The target is a DUF600 family protein from Actinomycetes.

Target sequence: MTKPLGPEAQSEILSAITARLQMVLPAGWRHLQIDYTAVGDTVISGGLLRMENGGMVGVALPEDVDERFGALRAGMANPETGAWLHATYRLDYPDAATVEYDRQQMPLWDDAPSGADCTRELELYPRAAEFVPEWMRERLTSR

Starting antibody Fv, numbered sequentially along each chain: VH: QVQLVQSGAEVKKPGASVKVSCKAFGYAFTYHLIHWVRQAPGQGLEWVGWIYPKNGDTNYAQKFQGRVTMTRDTSISTAYMELSRLRSDDTAVYYCARLERRLSALDIWGQGTMVTVSS VL: DIQMTQSPSSVSASVGDRVTIACRASESVLNFLNWYQQRPGKAPQLLIYAASSLLSGVPSRFSGSGSGTDFTLTINSLQPEDFATYYCQQPFGRSSTFGGGTKLEIK

The two are predicted to dock like this:
């Protein structure tokens, strides 16, 4: 559906995420780590924010930031390796951002991804058999 | 099922140390904070500190600074709180609790560990 | 540290009553304000997070409101199981402090 994102388009989306976060994070923030995870249509995301006073608080992502991570995931999928399942976005005050992606490891959910989640993932983002993780194969066969 | 299971009750003399364990089950231990909260008999809840299991960072209430050490062992999903130079007013139930990252709230609590300090 | 002041320290009420508990922070905690229920001999249980968001499974007779420094917990149509101690807590500051608690007793 969406066209593949080249490196410049990916960078523009990440810059928009950073700009939005700079507008909404509370005064005194110093470090933010966002974990965005998805399998199929199931998405679990959130942030952990370190304050300059030493406090550490959890934060929900603004809806438009969640949507932008979703667009990145869809646009970075490829037919051989699929879509990434986990993005780790780190932001250091005031604007130093990094991001890492993982296409293999099971997301760290309280309730592990279901067989239906895994089936839907491979429907949306096909990948070559050798790039389907063992944990995902197990869930596809056990239900 | 998501749960936190703590070590058993301890009886200590003044001046001793105690180390309470908190083992996590059913969730990604390193992705949420563990807070420690105590409650003296008949009293309210008192925050002791937190540990971030991913990297071992800690933050302690000022009153416990210099007497408390929080650690973790990620290979067995266990957090620890050690309180030294115990005195009678340290007698309390000590709870560990998970700070759920999306809620920024303590959504899962251990059963509590009674620590009694008496001569 | 951010001081959390709860009032009243105790309240006596009947089943079916409406009860309101106040929590005041010494400085703004934005909406980072949680409410817990503790029954005797049990660990606390989360009721409300982010000032007003009800945890899944908590009865709708519980509600929270407020932002900044002034917060309230309201219990509509009190039930027998609601007689417990209630705590507010801010996770925002350097120290994550609790209010002194409000004991809700049957009249």
């Amino acid at each position: 559906m969406t066209k593949p994102l080249g490196p410049e388009a990916q960078s523009e989306i990440l810059s928009a995420i950073t700009a939005r976060l700079q507008m909404v994070l509370p005064a005194g923030w110093r470090h933010l780590q966002i974990d965005y995870t998805a399998v199929g249509d199931t998405v679990i995301s959130g942030g952990l924010l370190r304050m300059e006073n030493g406090g550490m608080v959890g934060v929900a992502l603004p809806e438009d930031v969640d949507e932008r991570f979703g667009a990145l995931r869809a646009g970075m999928a490829n037919p051989e390796t699929g879509a990434w399942l986990h993005a780790t976005y780190r932001l250091d005050y005031p604007d130093a951002a990094t991001v890492e992606y993982d296409r293999q490891q099971m997301p760290l959910w309280d309730d592990a991804p279901s067989g239906a989640d895994c089936t839907r993932e491979l429907e949306l983002y096909p990948r070559a058999a050798e790039f389907v993780p063992e944990w995902m194969r197990e869930r596809l066969t056990s239900r | 099922q998501v749960q936190l299971v703590q070590s058993g009750a301890e009886v200590k003399k003044p001046g001793a140390s105690v180390k309470v364990s908190c083992k996590a089950f059913g969730y990604a231990f390193t992705y949420h904070l563990i807070h420690w909260v105590r409650q003296a008999p008949g009293q309210g809840l008192e925050w002791v500190g937190w540990i971030y299991p991913k990297n071992g960072d800690t933050n302690y209430a000022q009153k416990f600074q210099g007497r408390v050490t929080m650690t973790r062992d990620t290979s067995i999903s266990t957090a620890y709180m050690e309180l030294s130079r115990l005195r009678s007013d340290d007698t309390a139930v000590y709870y560990c609790a998970r700070l759920e990252r999306r809620l920024s709230a303590l959504d899962i609590w251990g059963q509590g560990t009674m620590v009694t300090v008496s001569s | 540290d951010i001081q959390m002041t709860q009032s009243p320290s105790s309240v006596s009420a009947s089943v079916g009553d409406r009860v309101t508990i106040a929590c005041r922070a010494s400085e703004s905690v934005l909406n980072f304000l949680n409410w817990y229920q503790q029954r005797p001999g049990k660990a606390p249980q989360l009721l409300i997070y982010a000032a007003s968001s009800l945890l899944s499974g908590v009865p709708s007779r519980f509600s929270g409101s407020g932002s900044g420094t002034d917060f309230t917990l309201t219990i509509n149509s009190l039930q027998p199981e609601d007689f417990a101690t209630y705590y507010c807590q801010q996770p925002f500051g350097r120290s994550s402090t609790f209010g002194g608690g409000t004991k809700l007793e049957i009249k």

All structures and changes in binding described here are predictions from a computer model, not laboratory measurements.

## Candidate 1

VL L30, in CDR-L1, only grazes target P26. What happens with a change of L to V at position 30?

Prediction: The calculation rates this candidate about level with the starting design, which remains the incumbent. The valine makes no steady contact with the target. The leucine probably contributes so little that shortening it costs almost nothing.

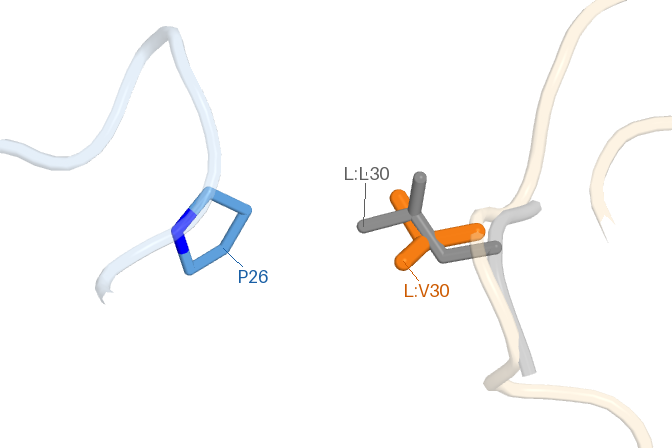
L to V at VL position 30 beside target P26, with the old side chain gray, the new one orange and target residues blue. Throughout, dashed lines are the polar contacts of just the one model drawn; the description keeps to bonds found in a majority of the models.

## Candidate 2

VH Y31, in CDR-H1, rests against target D35. How does the design fare with Y to K at position 31?

Prediction: It underperforms the incumbent by a wide margin in silico. The lysine lies against target L108 and forms no salt bridge with D35. VH Y27, A28 and H32 gain contacts with target D110, while VH R102 loses its packing on target S45. The aromatic ring may help seat the loop, though these mixed shifts do not explain so large a drop.

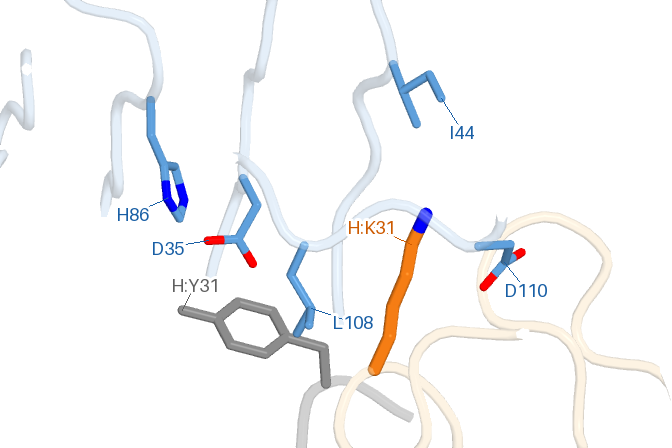
Y to K at VH position 31, with target D35, I44, H86, L108 and D110.

## Candidate 3

VL L30 lies just within reach of target P26. What does L to H at position 30 do?

Prediction: The computed result is essentially unchanged, and the incumbent stays. Histidine packs against target P26 more fully than leucine does. Since neither valine nor histidine makes much difference, this position appears to be a tolerant edge of the interface.

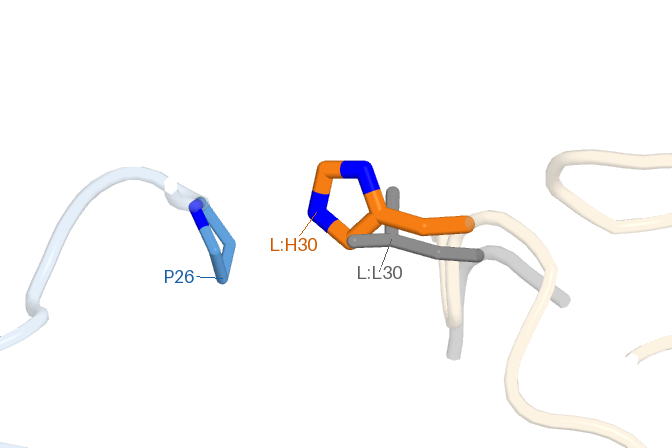
L to H at VL position 30, next to target P26.

## Candidate 4

VH R98, at the base of CDR-H3, forms a salt bridge with target D110. What follows from R to Y at position 98?

Prediction: The change is strongly disfavored by the calculation. Tyrosine finds no lasting partner on the target. Contacts also disappear between VH A28 and target L108, VH N59 and the target G54 backbone, and VL F32 and target V59. A neutral ring cannot replace the charge pair, and the scattered losses suggest that this pair helps orient the whole Fv.

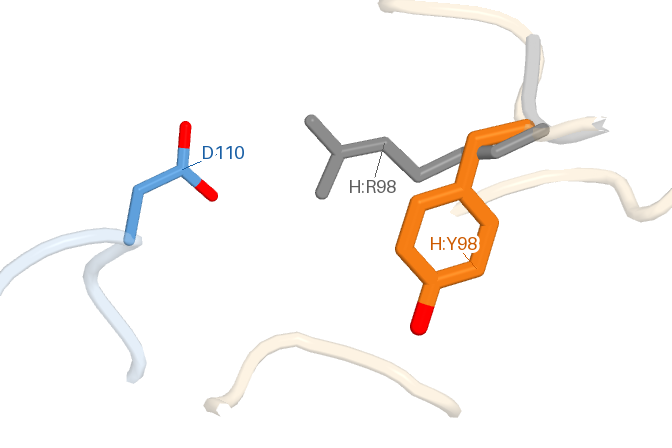
R to Y at VH position 98, with target D110.

## Candidate 5

VL P91, in CDR-L3, makes only glancing contact with target M56 and V57. What is the effect of P to G at position 91?

Prediction: This candidate outperforms the starting design in silico and becomes the incumbent. Glycine touches the same residues just as lightly. Elsewhere, VH R101 gains packing against target D35, G46 and G47, while VL F32 loses target V59. Proline restricts the backbone, so removing it may let the neighboring CDR-H3 settle more closely onto the target.

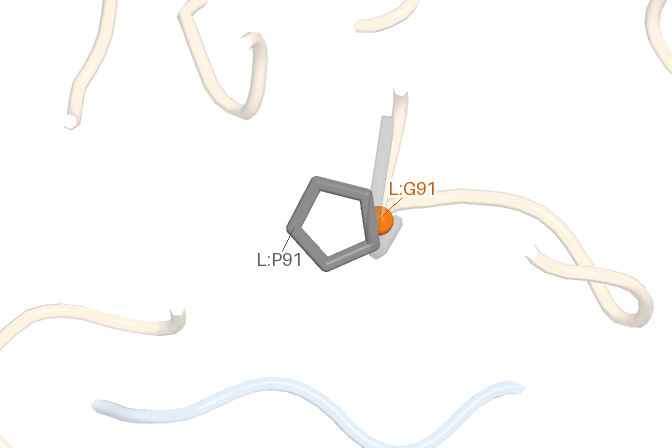
P to G at VL position 91, with no target residue near enough to draw.

## Candidate 6

In the new incumbent, VL F32 of CDR-L1 leans on target V57. Does F to Y at position 32 alter the result?

Prediction: The calculation has no real preference, so phenylalanine is kept. Tyrosine packs on target V57 too, and VH R102 gains a hydrogen bond to the backbone of target S45. The ring common to both residues probably does the work, with the hydroxyl adding little.

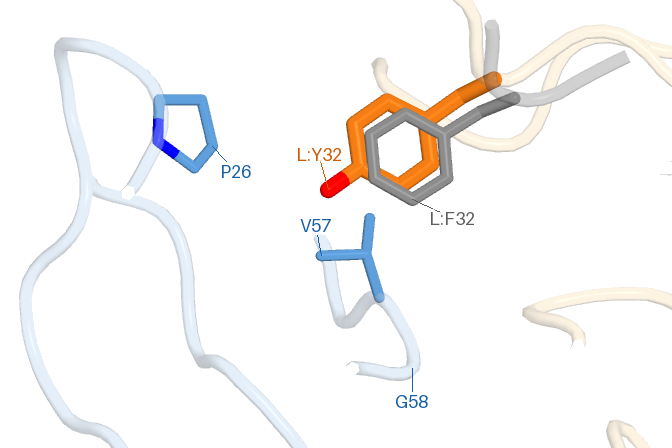
F to Y at VL position 32, with target P26, V57 and G58.

## Candidate 7

VH Y52, in CDR-H2, sits against target L48 and M56. How does the model respond to Y to N at position 52?

Prediction: The candidate heavily underperforms in silico. The model cannot place it on the target with confidence, so no new contacts can be read. A short, polar asparagine is likely a poor substitute for a broad ring covering two hydrophobic side chains.

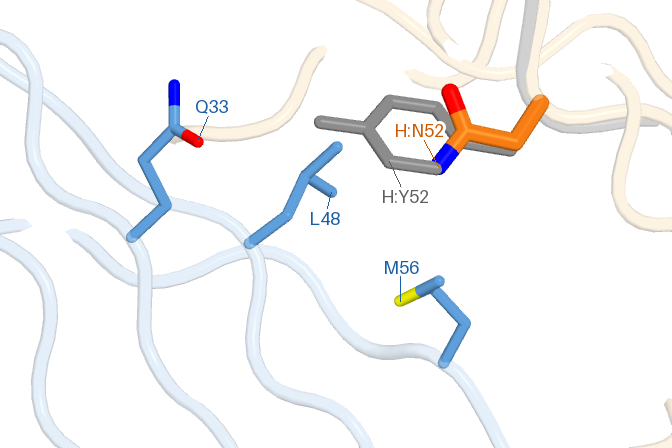
Y to N at VH position 52, overlaid on the incumbent's pose, with target Q33, L48 and M56.

## Candidate 8

This candidate combines L to F at VH position 99, S to T at VL position 52 and S to E at VL position 95. VH L99, in CDR-H3, brushes target L48 and G58, while the serines, in CDR-L2 and CDR-L3, have no steady target contact. What is the joint effect?

Prediction: The combination is favored by the calculation, and all three changes join VL G91 in the incumbent. VH F99 packs against target V57 and G58, while neither new VL residue engages the target. VL F92 gains packing on target P26. VH N59 loses its hydrogen bond to target G54, and VH R101 its packing on target D35 and G46.

Glycine leaves the target's strand exposed, which plausibly suits a flat ring. The phenylalanine is not tested alone, however, so the gain belongs to the set.

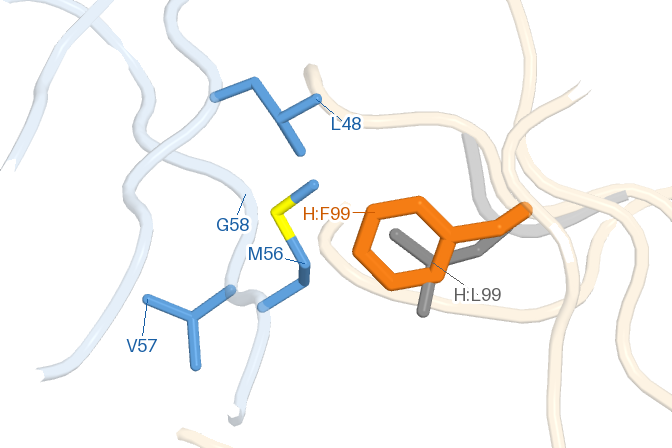
L to F at VH position 99, with target L48, M56, V57 and G58.

## Candidate 9

VH R101, in CDR-H3, forms a salt bridge with target D35, lies across G47 and L48, and shares a backbone hydrogen bond with target V59. What comes of R to K at position 101?

Prediction: The two designs perform about equally in silico, and arginine stays. Lysine preserves all these interactions and adds packing on target G46, while VH Y31 shifts from target D35 to L108. A positive charge on a long aliphatic stem seems sufficient here.

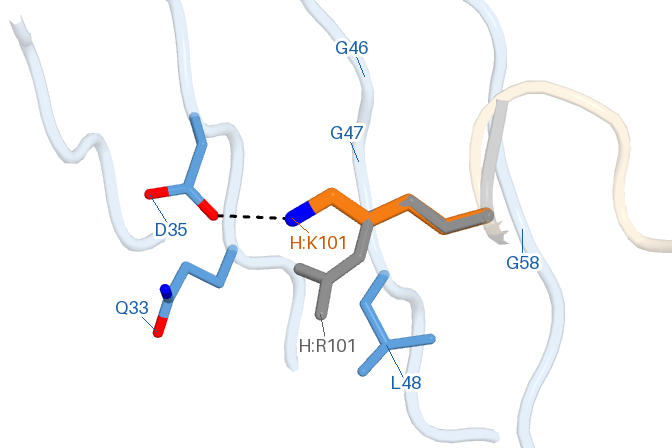
R to K at VH position 101, with target D35, G46, G47 and L48.

## Candidate 10

The changes are Y to H at VH position 27, R to L at VH position 101 and F to V at VL position 32. VH Y27, in CDR-H1, skims target D110, VH R101 pairs with target D35, and VL F32 covers target V57. How does the set compare?

Prediction: The calculation disfavors it sharply. VH L101 keeps the backbone bond and packs on target G46 and G47, but the salt bridge is gone. VL V32 hardly reaches target V57, and VH H27 only grazes target L108, W109 and D110. VL F92 leaves target P26, and VH Y31 trades target D35 for L108. Lost charge pairing and thinner packing may both contribute, but their shares cannot be separated.

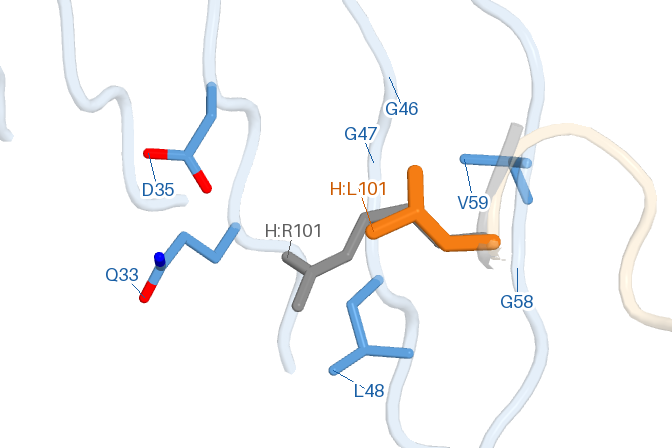
R to L at VH position 101, with target D35, G46, G47, L48 and V59.

## Candidate 11

VL G91 lightly touches target M56 and V57. Where does G to T at position 91 leave the design?

Prediction: It roughly ties with the incumbent in silico, so glycine is retained. Threonine makes the same faint contacts, and VH F99 loses its packing on target V57. This tolerance suggests that the gain in candidate 5 comes from removing proline more than from any special property of glycine.

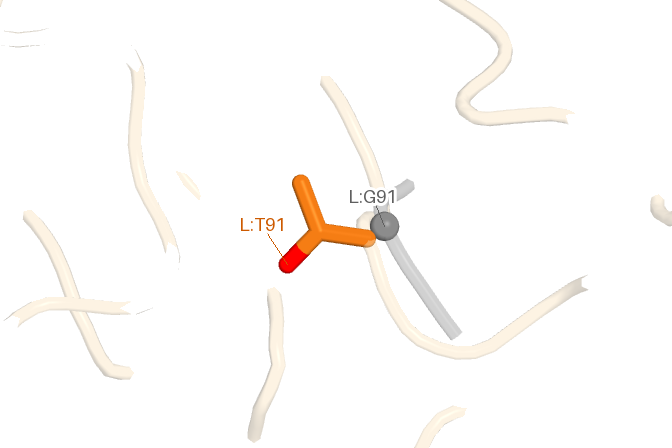
G to T at VL position 91, with no target residue within drawing range.

## Candidate 12

VH R101 pairs with target D35, VH S104 nestles against target G58 and hydrogen bonds to its backbone, and VL G91 grazes target M56 and V57. What happens with R to S at VH position 101, S to R at VH position 104 and G to R at VL position 91?

Prediction: This candidate underperforms severely in silico, and no reliable binding arrangement emerges. Serine cannot supply the salt bridge, and two bulky arginines may crowd places that held very small residues. Any of the three changes could be responsible.

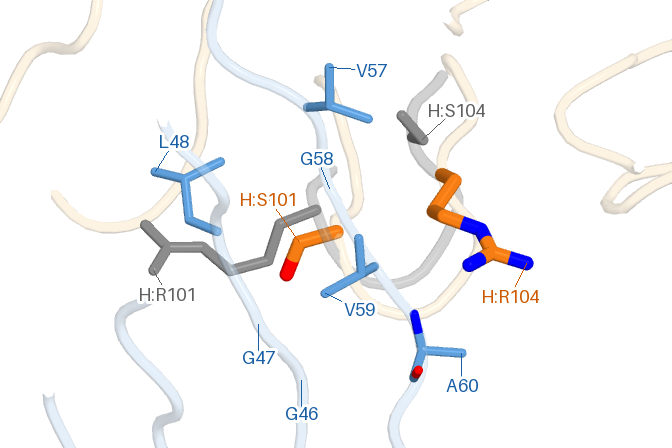
R to S at VH position 101 and S to R at VH position 104, with target G46 to L48 and V57 to A60.

## Candidate 13

VH R101 reaches target D35, G47, L48 and V59. What does R to I at position 101 do on its own?

Prediction: Isoleucine is disfavored by the calculation. It retains only the packing on target L48, and VH E100 now lies near the like charge of target D110. Given that lysine is tolerated, the likely lesson is that hydrophobic bulk cannot replace a flexible, positive side chain reaching target D35.

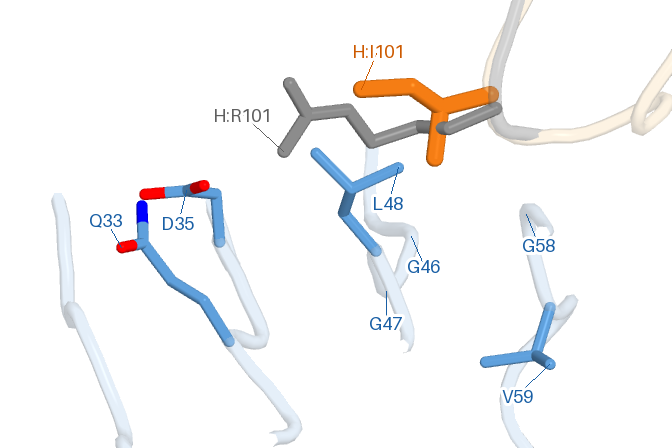
R to I at VH position 101, with target D35, G47, L48 and V59.

## Candidate 14

VH Y27 makes marginal contact with target D110. How does Y to Q at position 27 turn out?

Prediction: The change is about neutral in silico and is not carried forward. Glutamine packs against target D110, and VH H32 hydrogen bonds to the same residue. VH R101 gains target G46, and VH R102 trades packing on target I44 for a bond to the S45 backbone. Meanwhile VH Y31 loses target D35, and VH L33 loses target M56. The gains and losses may simply cancel.

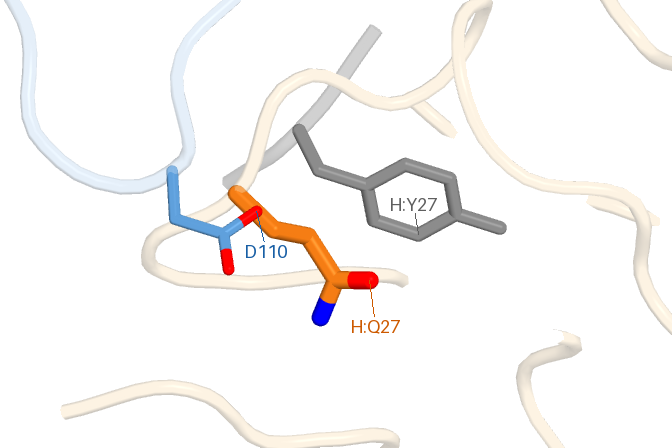
Y to Q at VH position 27, beside target D110.

## Candidate 15

VH R102, in CDR-H3, lies along target I44 and S45. In CDR-L3, VL G91 brushes target M56 and V57, and VL R94 rests on target N53. What results from R to H at VH position 102, G to V at VL position 91 and R to N at VL position 94?

Prediction: Together they are strongly disfavored by the calculation. VH H102 hydrogen bonds to the target S45 backbone but lacks the arginine's packing. VL V91 and N94 keep their predecessors' contacts, while VL F92 loses target P26. Reduced packing or the removal of two positive charges could matter, but no single change can be blamed.

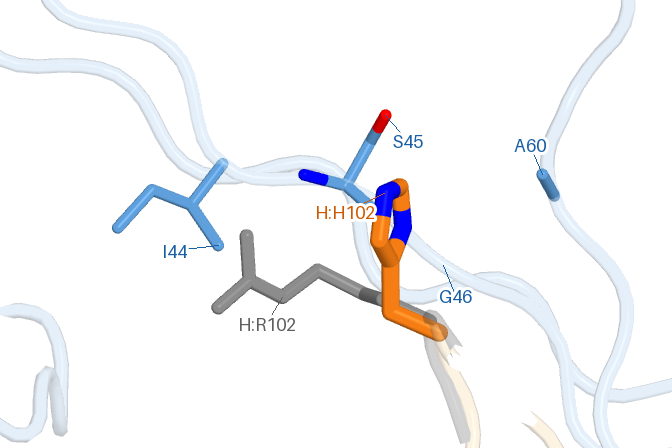
R to H at VH position 102, with target I44, S45, G46 and A60.

## Candidate 16

VH F99 lies over target V57 and G58. What is the outcome of F to R at position 99?

Prediction: Arginine underperforms by a large margin in silico, leaving the model unsure how the Fv sits. Both leucine and phenylalanine are accommodated here, so the site probably needs a nonpolar side chain. Burying a charge against this uncharged stretch would be expected to weaken binding.

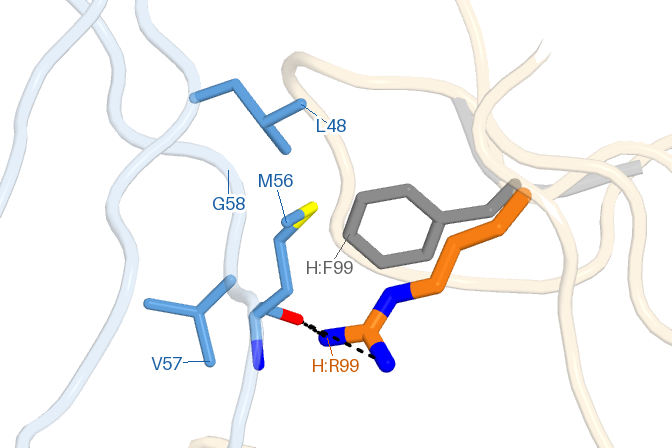
F to R at VH position 99, with target L48, M56, V57 and G58.

## Candidate 17

VH N55, in CDR-H2, just reaches target R50. VL L33, in CDR-L1, has no steady target contact, and VL G91 skims target M56 and V57. What follows from N to D at VH position 55, L to F at VL position 33 and G to S at VL position 91?

Prediction: The calculation finds little difference, and the incumbent stands. VH D55 forms a salt bridge with target R50, the VL positions engage no more than before, and VH F99 loses target V57. The new bridge may add little because VH D57 already pairs with that arginine, or the other changes may offset it.

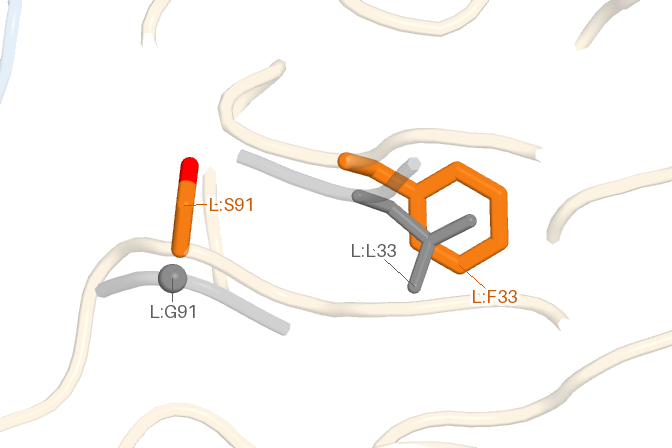
G to S at VL position 91 and L to F at VL position 33, with no target residue close enough to show.

## What the predictions favor

The best design is candidate 8, which far outperforms the start in silico. It carries L to F at VH position 99 and, in VL, S to T at position 52, P to G at position 91 and S to E at position 95.

Final design: VH: QVQLVQSGAEVKKPGASVKVSCKAFGYAFTYHLIHWVRQAPGQGLEWVGWIYPKNGDTNYAQKFQGRVTMTRDTSISTAYMELSRLRSDDTAVYYCARFERRLSALDIWGQGTMVTVSS VL: DIQMTQSPSSVSASVGDRVTIACRASESVLNFLNWYQQRPGKAPQLLIYAATSLLSGVPSRFSGSGSGTDFTLTINSLQPEDFATYYCQQGFGRESTFGGGTKLEIK

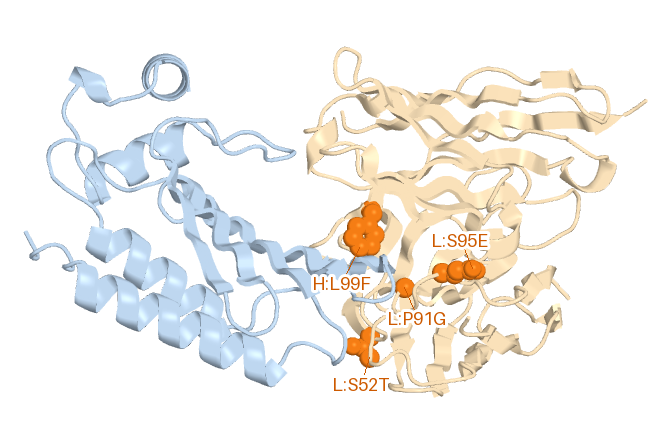
The final complex, with the target pale blue, the binder pale orange and side chains that differ from the start as orange spheres.

The confidently modelled interface pairs a hydrophobic center with flanking charges. VH L33, W50 and Y52 cover the patch formed by target L48 and M56, while VH F99 and VL F32 meet target V57. The predictions favor an aromatic ring at VH 52 and a nonpolar residue at VH 99, and accept F or Y at VL 32. The small VH S104 bonds to the target G58 backbone and VH R102 packs along target I44 and S45, though neither is tested alone.

Around this center, the predictions favor arginine at VH 98 for target D110 and arginine or lysine at VH 101 for target D35, with VH D57 facing target R50. They also favor glycine over proline at VL 91, where threonine does about as well as glycine, and they leave some latitude at VL 30 and VH 27. The changes to avoid are removing the positive charge at VH 98 or 101, replacing the tyrosine at VH 31 with lysine or at VH 52 with asparagine, and placing arginine at VH 99.